The target is a serine/threonine protein phosphatase 2A regulatory subunit.

Target sequence: MAYCVVQFLEKDPTLTEPVILSLLKFWPKVHSPKEVMFLNEFEEILDVIEPAEFQKVMVPLFRQLARCVSSPHFQVAERALYYWNNEYIMSLISDNAAVILPIMFPALYRNSKNHWNKTIHGLIYNALKLFMEINQRLFDECSQNFNRERDEESAKQNGKLTKWALIESKARENPQV

Starting minibinder sequence: SSSGPGGSGSRRLLNRMRETIKRRFLAAPAQLFAVMRLMDENDDSEDQELKRRYQRRYNRITRYIQQEIAEVDAVNAAD

Computed backbone of the complex, before any changes:
Amino acid sequence: MAYCVVQFLEKDPTLTEPVILSLLKFWPKVHSPKEVMFLNEFEEILDVIEPAEFQKVMVPLFRQLARCVSSPHFQVAERALYYWNNEYIMSLISDNAAVILPIMFPALYRNSKNHWNKTIHGLIYNALKLFMEINQRLFDECSQNFNRERDEESAKQNGKLTKWALIESKARENPQV
Amino acid sequence: SSSGPGGSGSRRLLNRMRETIKRRFLAAPAQLFAVMRLMDENDDSEDQELKRRYQRRYNRITRYIQQEIAEVDAVNAAD
């Protein structure tokens, strides 16, 4: 456990940004169950982070967290979602919801409807509920933007599937005997 | 540096020492995180010598960081 890094950041918080960027640099580039170890270390740093330093890194941090929520490894998704049970992290999220919610919403909302694991589904619902309670208007805007983008993507994909289904249908009507 | 008024020269020296410590420290967290990934990637390995080698590197880097913490404390106490 790299707790000594946390201890040093307590002595010199101005090193927080470069340390977090290093952690993100060595983060597994493909989805891996080993990401749990990095999520553990990251939470330890966040437990002592000053709010001003958090603001410097929250964008790349929550982009990584959103990828973890979408991980096919339920252990990684679960570990990432437990950040919403951390009181101090939640206070940082609440104070910066205007930046964080748009980053997290697509991953939370997509997986809330389609996740195979009921425990993950419950944790996602809790995270979405907390965001809605923090800023209802922003939550609704994120939901509207997500639905619009999903509908546009779905229409594009359905056009491809419709074309493929038509080709297949015509092939069946004229089998080569 | 010139032996002029002690306050300005001493403050400048202490600030330079702090910057040197920061540059040295920044390499250590990256090395530690890299070793952590290697230890986790090889957790299921039967190669015990490899595991011991990663653990020794982890311990060495951790001890180095603890030395840097002590050096920061010494510089801050002198200020």

Every structure and every statement about binding here comes from prediction, not measurement.

The first design makes the replacement E41→P in the binder's first helix. The starting sequence, which is the initial incumbent, cannot be placed reliably on the target, so E41 has no assignable partners. With E41→P, predicted binding comes out weaker than for the incumbent. The variant's placement is also uncertain, and contacts cannot explain the result. Proline lacks the backbone NH that helices use for hydrogen bonding, so it may disturb the fold.

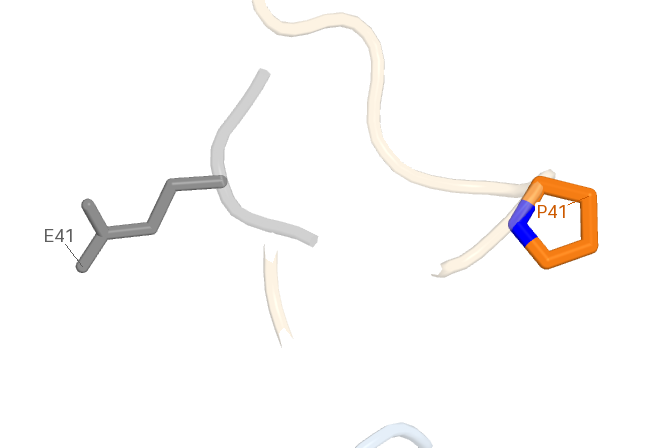
Binder E41→P, with the old binder laid onto the new pose, the old side chain gray and the new one orange; target residues, blue in close-ups, are too distant to be drawn here. In every panel, a dashed line is a polar contact in that particular model; only those that persist from model to model count as bonds in the text.

The next design, again made from the start, carries R37→N in the first helix, where the arginine's partners are unknown. The computed annotation for R37→N is affinity-reducing. No dependable complex emerges, and R37 stays. Asparagine favors helices less than arginine does, which could contribute.

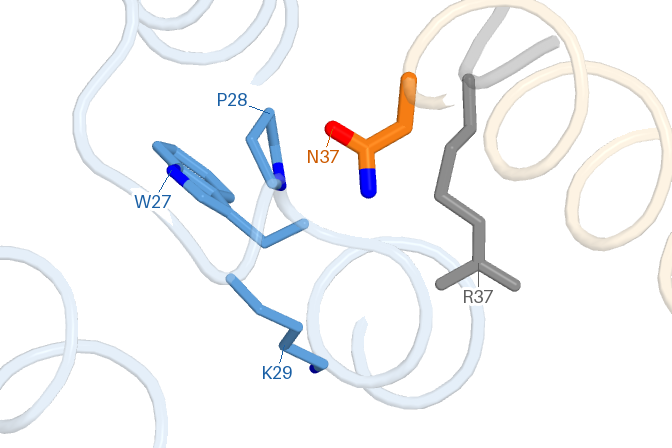
Binder R37→N near target W27, P28 and K29, with the old binder laid onto the new pose.

L32→N exchanges a nonpolar residue of the binder's first helix, also without assignable contacts, for a polar one. This replacement is expected to weaken the complex. The binding geometry remains unresolved, so a loss of helical stability or hydrophobic surface is only a possible cause. The start remains the incumbent.

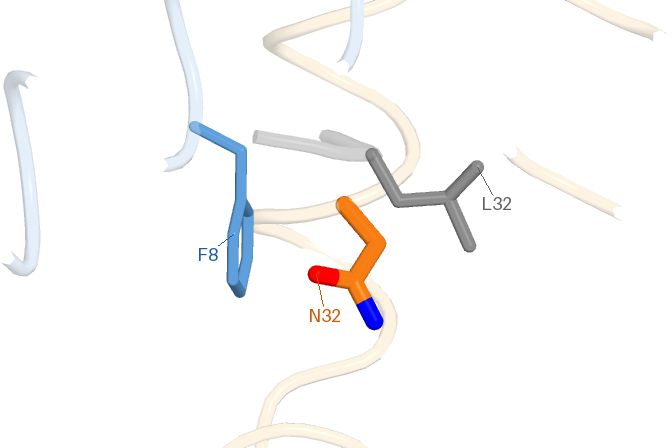
Binder L32→N near target F8, with the old binder superposed on the new pose.

In the same helix, M36→Y puts an aromatic ring in place of a flexible methionine whose partners are undefined. Versus the incumbent, the M36→Y variant is predicted to be the weaker binder. It too lacks a trustworthy position on the target, leaving the result unexplained, and M36 is retained.

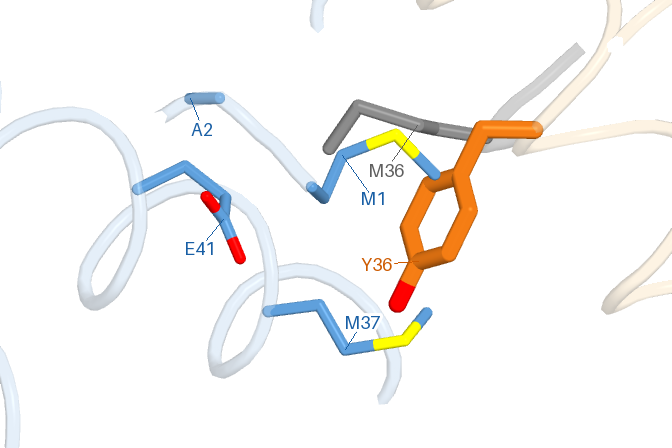
Binder M36→Y with target M1, A2, M37 and E41.

E68→L removes a charge from the binder's second helix, at a site with no established contacts. The prediction is that E68→L strengthens binding greatly. The binder now takes a well-defined position, with L68 against target F8. Leucine probably offers that aromatic ring a better neighbor than a carboxylate, which is costly to withdraw from water. This design becomes the incumbent.

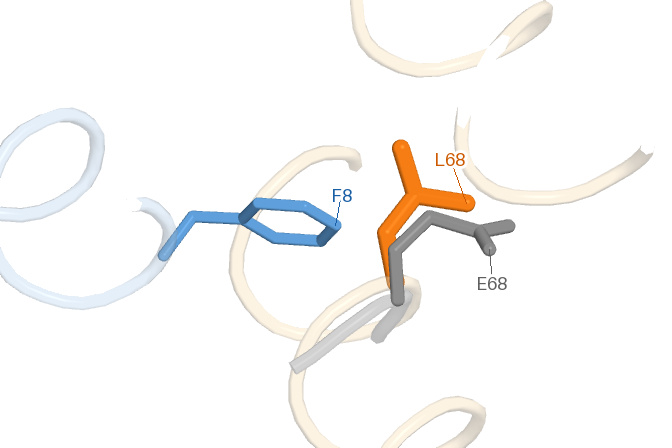
Binder E68→L beside target F8.

The adjacent binder residue, I69, rests against target Q7, F8 and K11, and the next design makes the replacement I69→K. With it, modelled binding comes out weaker than for the incumbent. K69 keeps Q7 and F8 but loses K11. The first helix also changes partners: binder L26 gains target L15, and binder F33 trades target E41 for S22 and F26, while binder P29 and R37 lose target V5 and M37, respectively. A positive charge may be poorly suited to a site between a phenyl ring and another lysine. I69 stays.

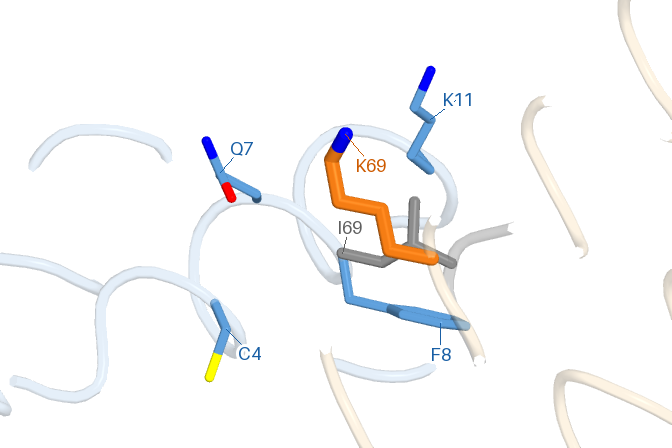
Binder I69→K with target C4, Q7, F8 and K11.

I65→W enlarges a second-helix residue that touches target C4. The predicted annotation for I65→W is strongly affinity-reducing. The binder no longer docks in a credible way, so no contacts can be assigned to W65. The indole is plausibly too bulky for the space beside C4, and the replacement is dropped.

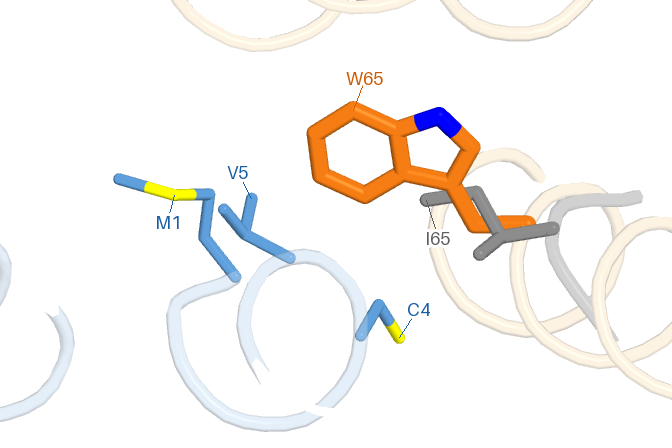
Binder I65→W with target M1, C4 and V5.

Farther along the second helix, V72→L lengthens a side chain that contacts target F8. V72→L is expected to strengthen the complex. L72 keeps F8 and also reaches target K11. Elsewhere, binder K22 and A34 gain contacts with target D12 and F26, respectively, while binder M36, R37 and E41 lose theirs with target M1, M37 and K34. Leucine's extra reach likely lets it cover both the ring of F8 and the aliphatic stem of K11. The new incumbent carries E68→L and V72→L.

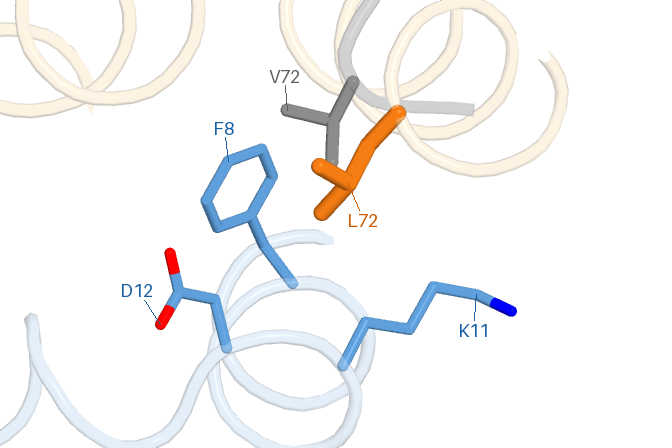
Binder V72→L with target F8, K11 and D12.

I69→K is then tested in this background, where binder I69 still lies against target Q7, F8 and K11. Versus the incumbent, the variant is computed to be the weaker binder. This time K69 retains all three partners, so the earlier loss of the K11 contact cannot account for both results. Partial burial of a charge, or repulsion from K11, would fit both. The incumbent is unchanged.

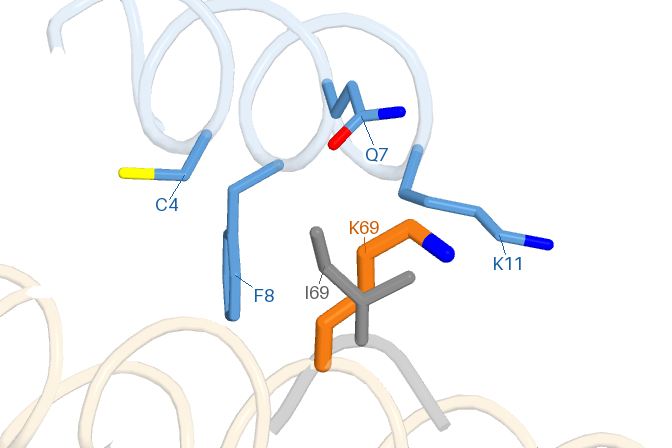
Binder I69→K in the L72 background, with target C4, Q7, F8 and K11.

I65→Y places a different aromatic residue at the binder position facing target C4. The modelling suggests that I65→Y weakens binding greatly. Y65 touches both C4 and target V5, but binder P29 loses target V5 and V19, and binder F33 loses target F38. Together with the tryptophan result, this suggests that a large ring here crowds the interface and displaces the first helix. An added local contact can thus accompany a poorer overall fit, and I65 is kept.

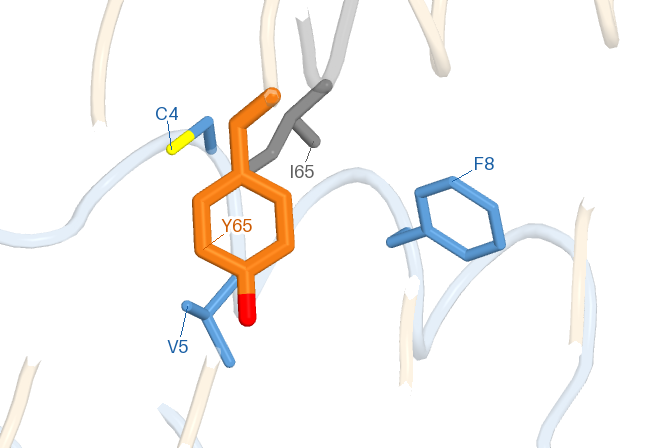
Binder I65→Y with target C4, V5 and F8.

The next design combines Y58→V and D73→E in the second helix. Binder Y58 hydrogen-bonds to the backbone of target M1, and binder D73 lies against target K11 in a salt bridge. With both replacements, predicted binding comes out weaker than for the incumbent. V58 touches M1 without the hydrogen bond, E73 preserves the salt bridge, and binder I69 loses contact with K11. The missing tyrosine hydroxyl is a plausible cause, but neither replacement is tested alone. Neither is carried forward.

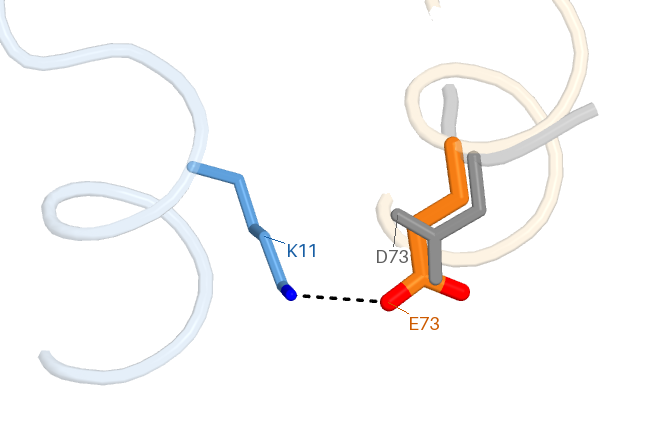
Binder D73→E beside target K11.

F25→V shrinks a first-helix residue that sits among target V5, F8 and L15. By prediction, F25→V is annotated as strongly affinity-reducing. The variant has no reliable placement on the target. Valine is probably too short to span this hydrophobic patch, and its branching near the backbone is also less favorable in a helix. F25 stays.

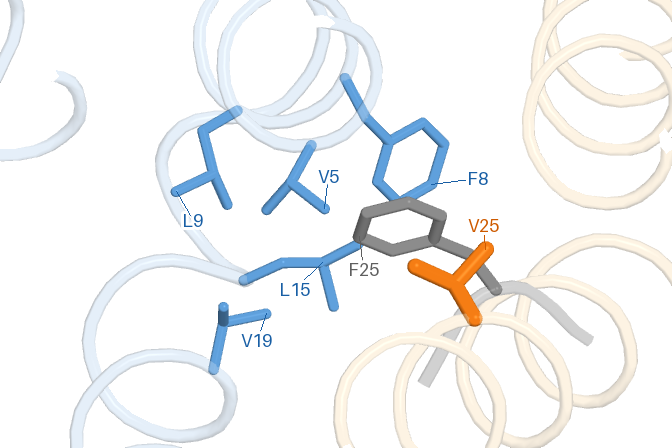
Binder F25→V with target V5, F8, L9, L15 and V19.

D40→A trims a first-helix aspartate that contacts target K34 and forms a salt bridge with it. D40→A is expected to strengthen the complex. A40 still touches K34, although the charge pair is gone, and binder D43 now meets K34 as well. Binder F33 gains target V19 and S22 while losing F38, and binder P29 and M36 lose target V5 and E41, respectively. A small, helix-favoring residue may let this helix settle better, outweighing a salt bridge whose partners must give up some hydration. D40→A joins the incumbent.

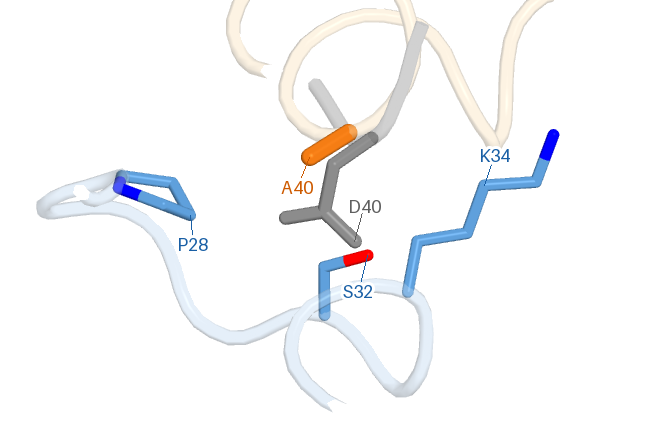
Binder D40→A with target P28, S32 and K34, the old binder being laid onto the new pose.

P29→V and A34→G are made together in the first helix, where binder P29 touches target V19 and binder A34 touches target F26. Versus the incumbent, this variant is predicted to be a much stronger binder. V29 contacts both V5 and V19 of the target, whereas G34 only grazes F26. Binder A30 picks up F26, and binder M39 gains target M37. Removing a proline may regularize the helix while valine fills a nonpolar site, and glycine may make room for F26, but these contributions cannot be separated. Both replacements enter the incumbent.

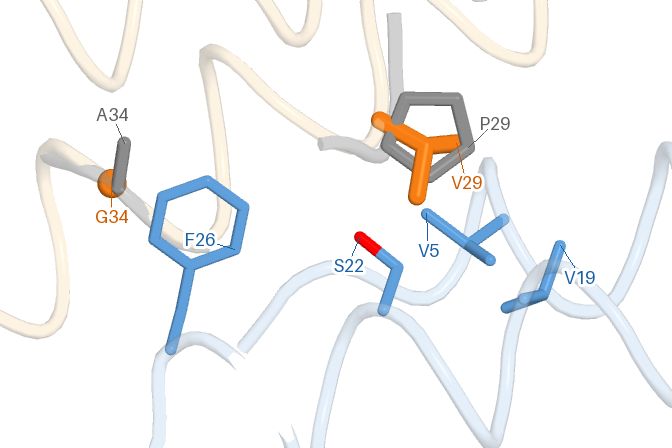
Binder P29→V and A34→G with target V5, V19, S22 and F26.

Another first-helix pair is K22→Y and A40→Q. Binder K22 contacts target D12 and L15 and forms a salt bridge with D12. Binder A40 now lies against target P28 and K34, with a backbone hydrogen bond to target S32. The expectation is that this pair weakens binding. Y22 keeps both partners and adds target F8, but has a hydrogen bond to D12 in place of the salt bridge. Q40 keeps P28 and K34 and hydrogen-bonds to S32. Binder D73 gains packing against target K11, while binder F25 and V29 lose target L9 and V5, respectively. The lost charge pair, or added bulk loosening the hydrophobic contacts, could be responsible. Neither replacement is isolated, and neither is kept.

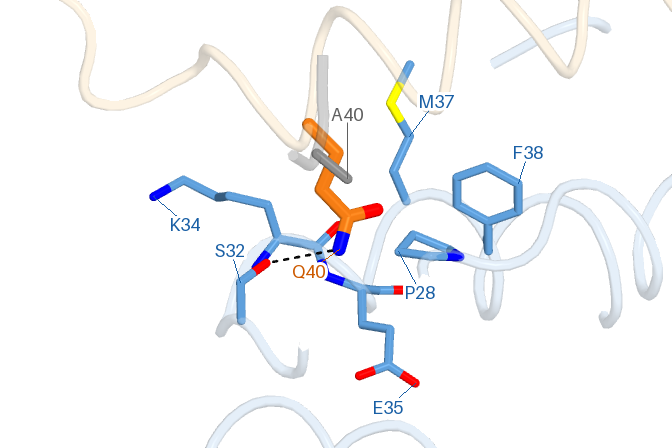
Binder A40→Q with target P28, S32, K34, E35, M37 and F38.

The best design overall carries P29→V, A34→G, D40→A, E68→L and V72→L. It has a confidently modelled interface and is predicted to bind far more strongly than the start.

Its sequence: SSSGPGGSGSRRLLNRMRETIKRRFLAAVAQLFGVMRLMAENDDSEDQELKRRYQRRYNRITRYIQQLIAELDAVNAAD

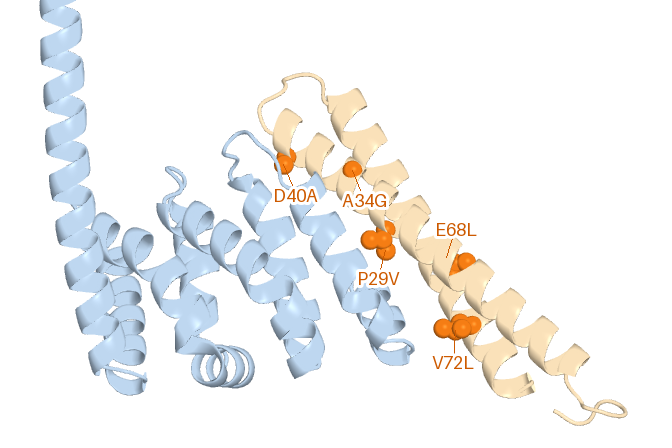
The whole final complex, with the target pale blue, the binder pale orange and the side chains that differ from the start shown as orange spheres.

The predictions favor a binder whose two helices cover the nonpolar surface around target V5 and F8. On the first helix, this means a large hydrophobic residue at position 25, where phenylalanine reaches target V5, F8, L9, L15 and V19. V29, favored together with G34, adjoins it, and binder F33 extends the interface to target L23 and F26. Near target P28 and K34, alanine is preferred to aspartate at binder position 40. On the second helix, the favored side chains are aliphatic: I65 against target C4, and I69 and L72 against target F8 and K11. Leucine is also strongly preferred to glutamate at position 68, although its direct contact with F8 does not persist in the final model.

Polar contacts border this core, linking binder K22 to target D12, binder D73 to target K11, and binder Y58 to the backbone of target M1 and A2, though their individual worth is untested. The predictions most strongly disfavor large rings at binder position 65 and shrinking F25 to valine. They also disfavor lysine at 69 and, with less structural evidence, proline at 41, asparagine at 32 or 37, and tyrosine at 36.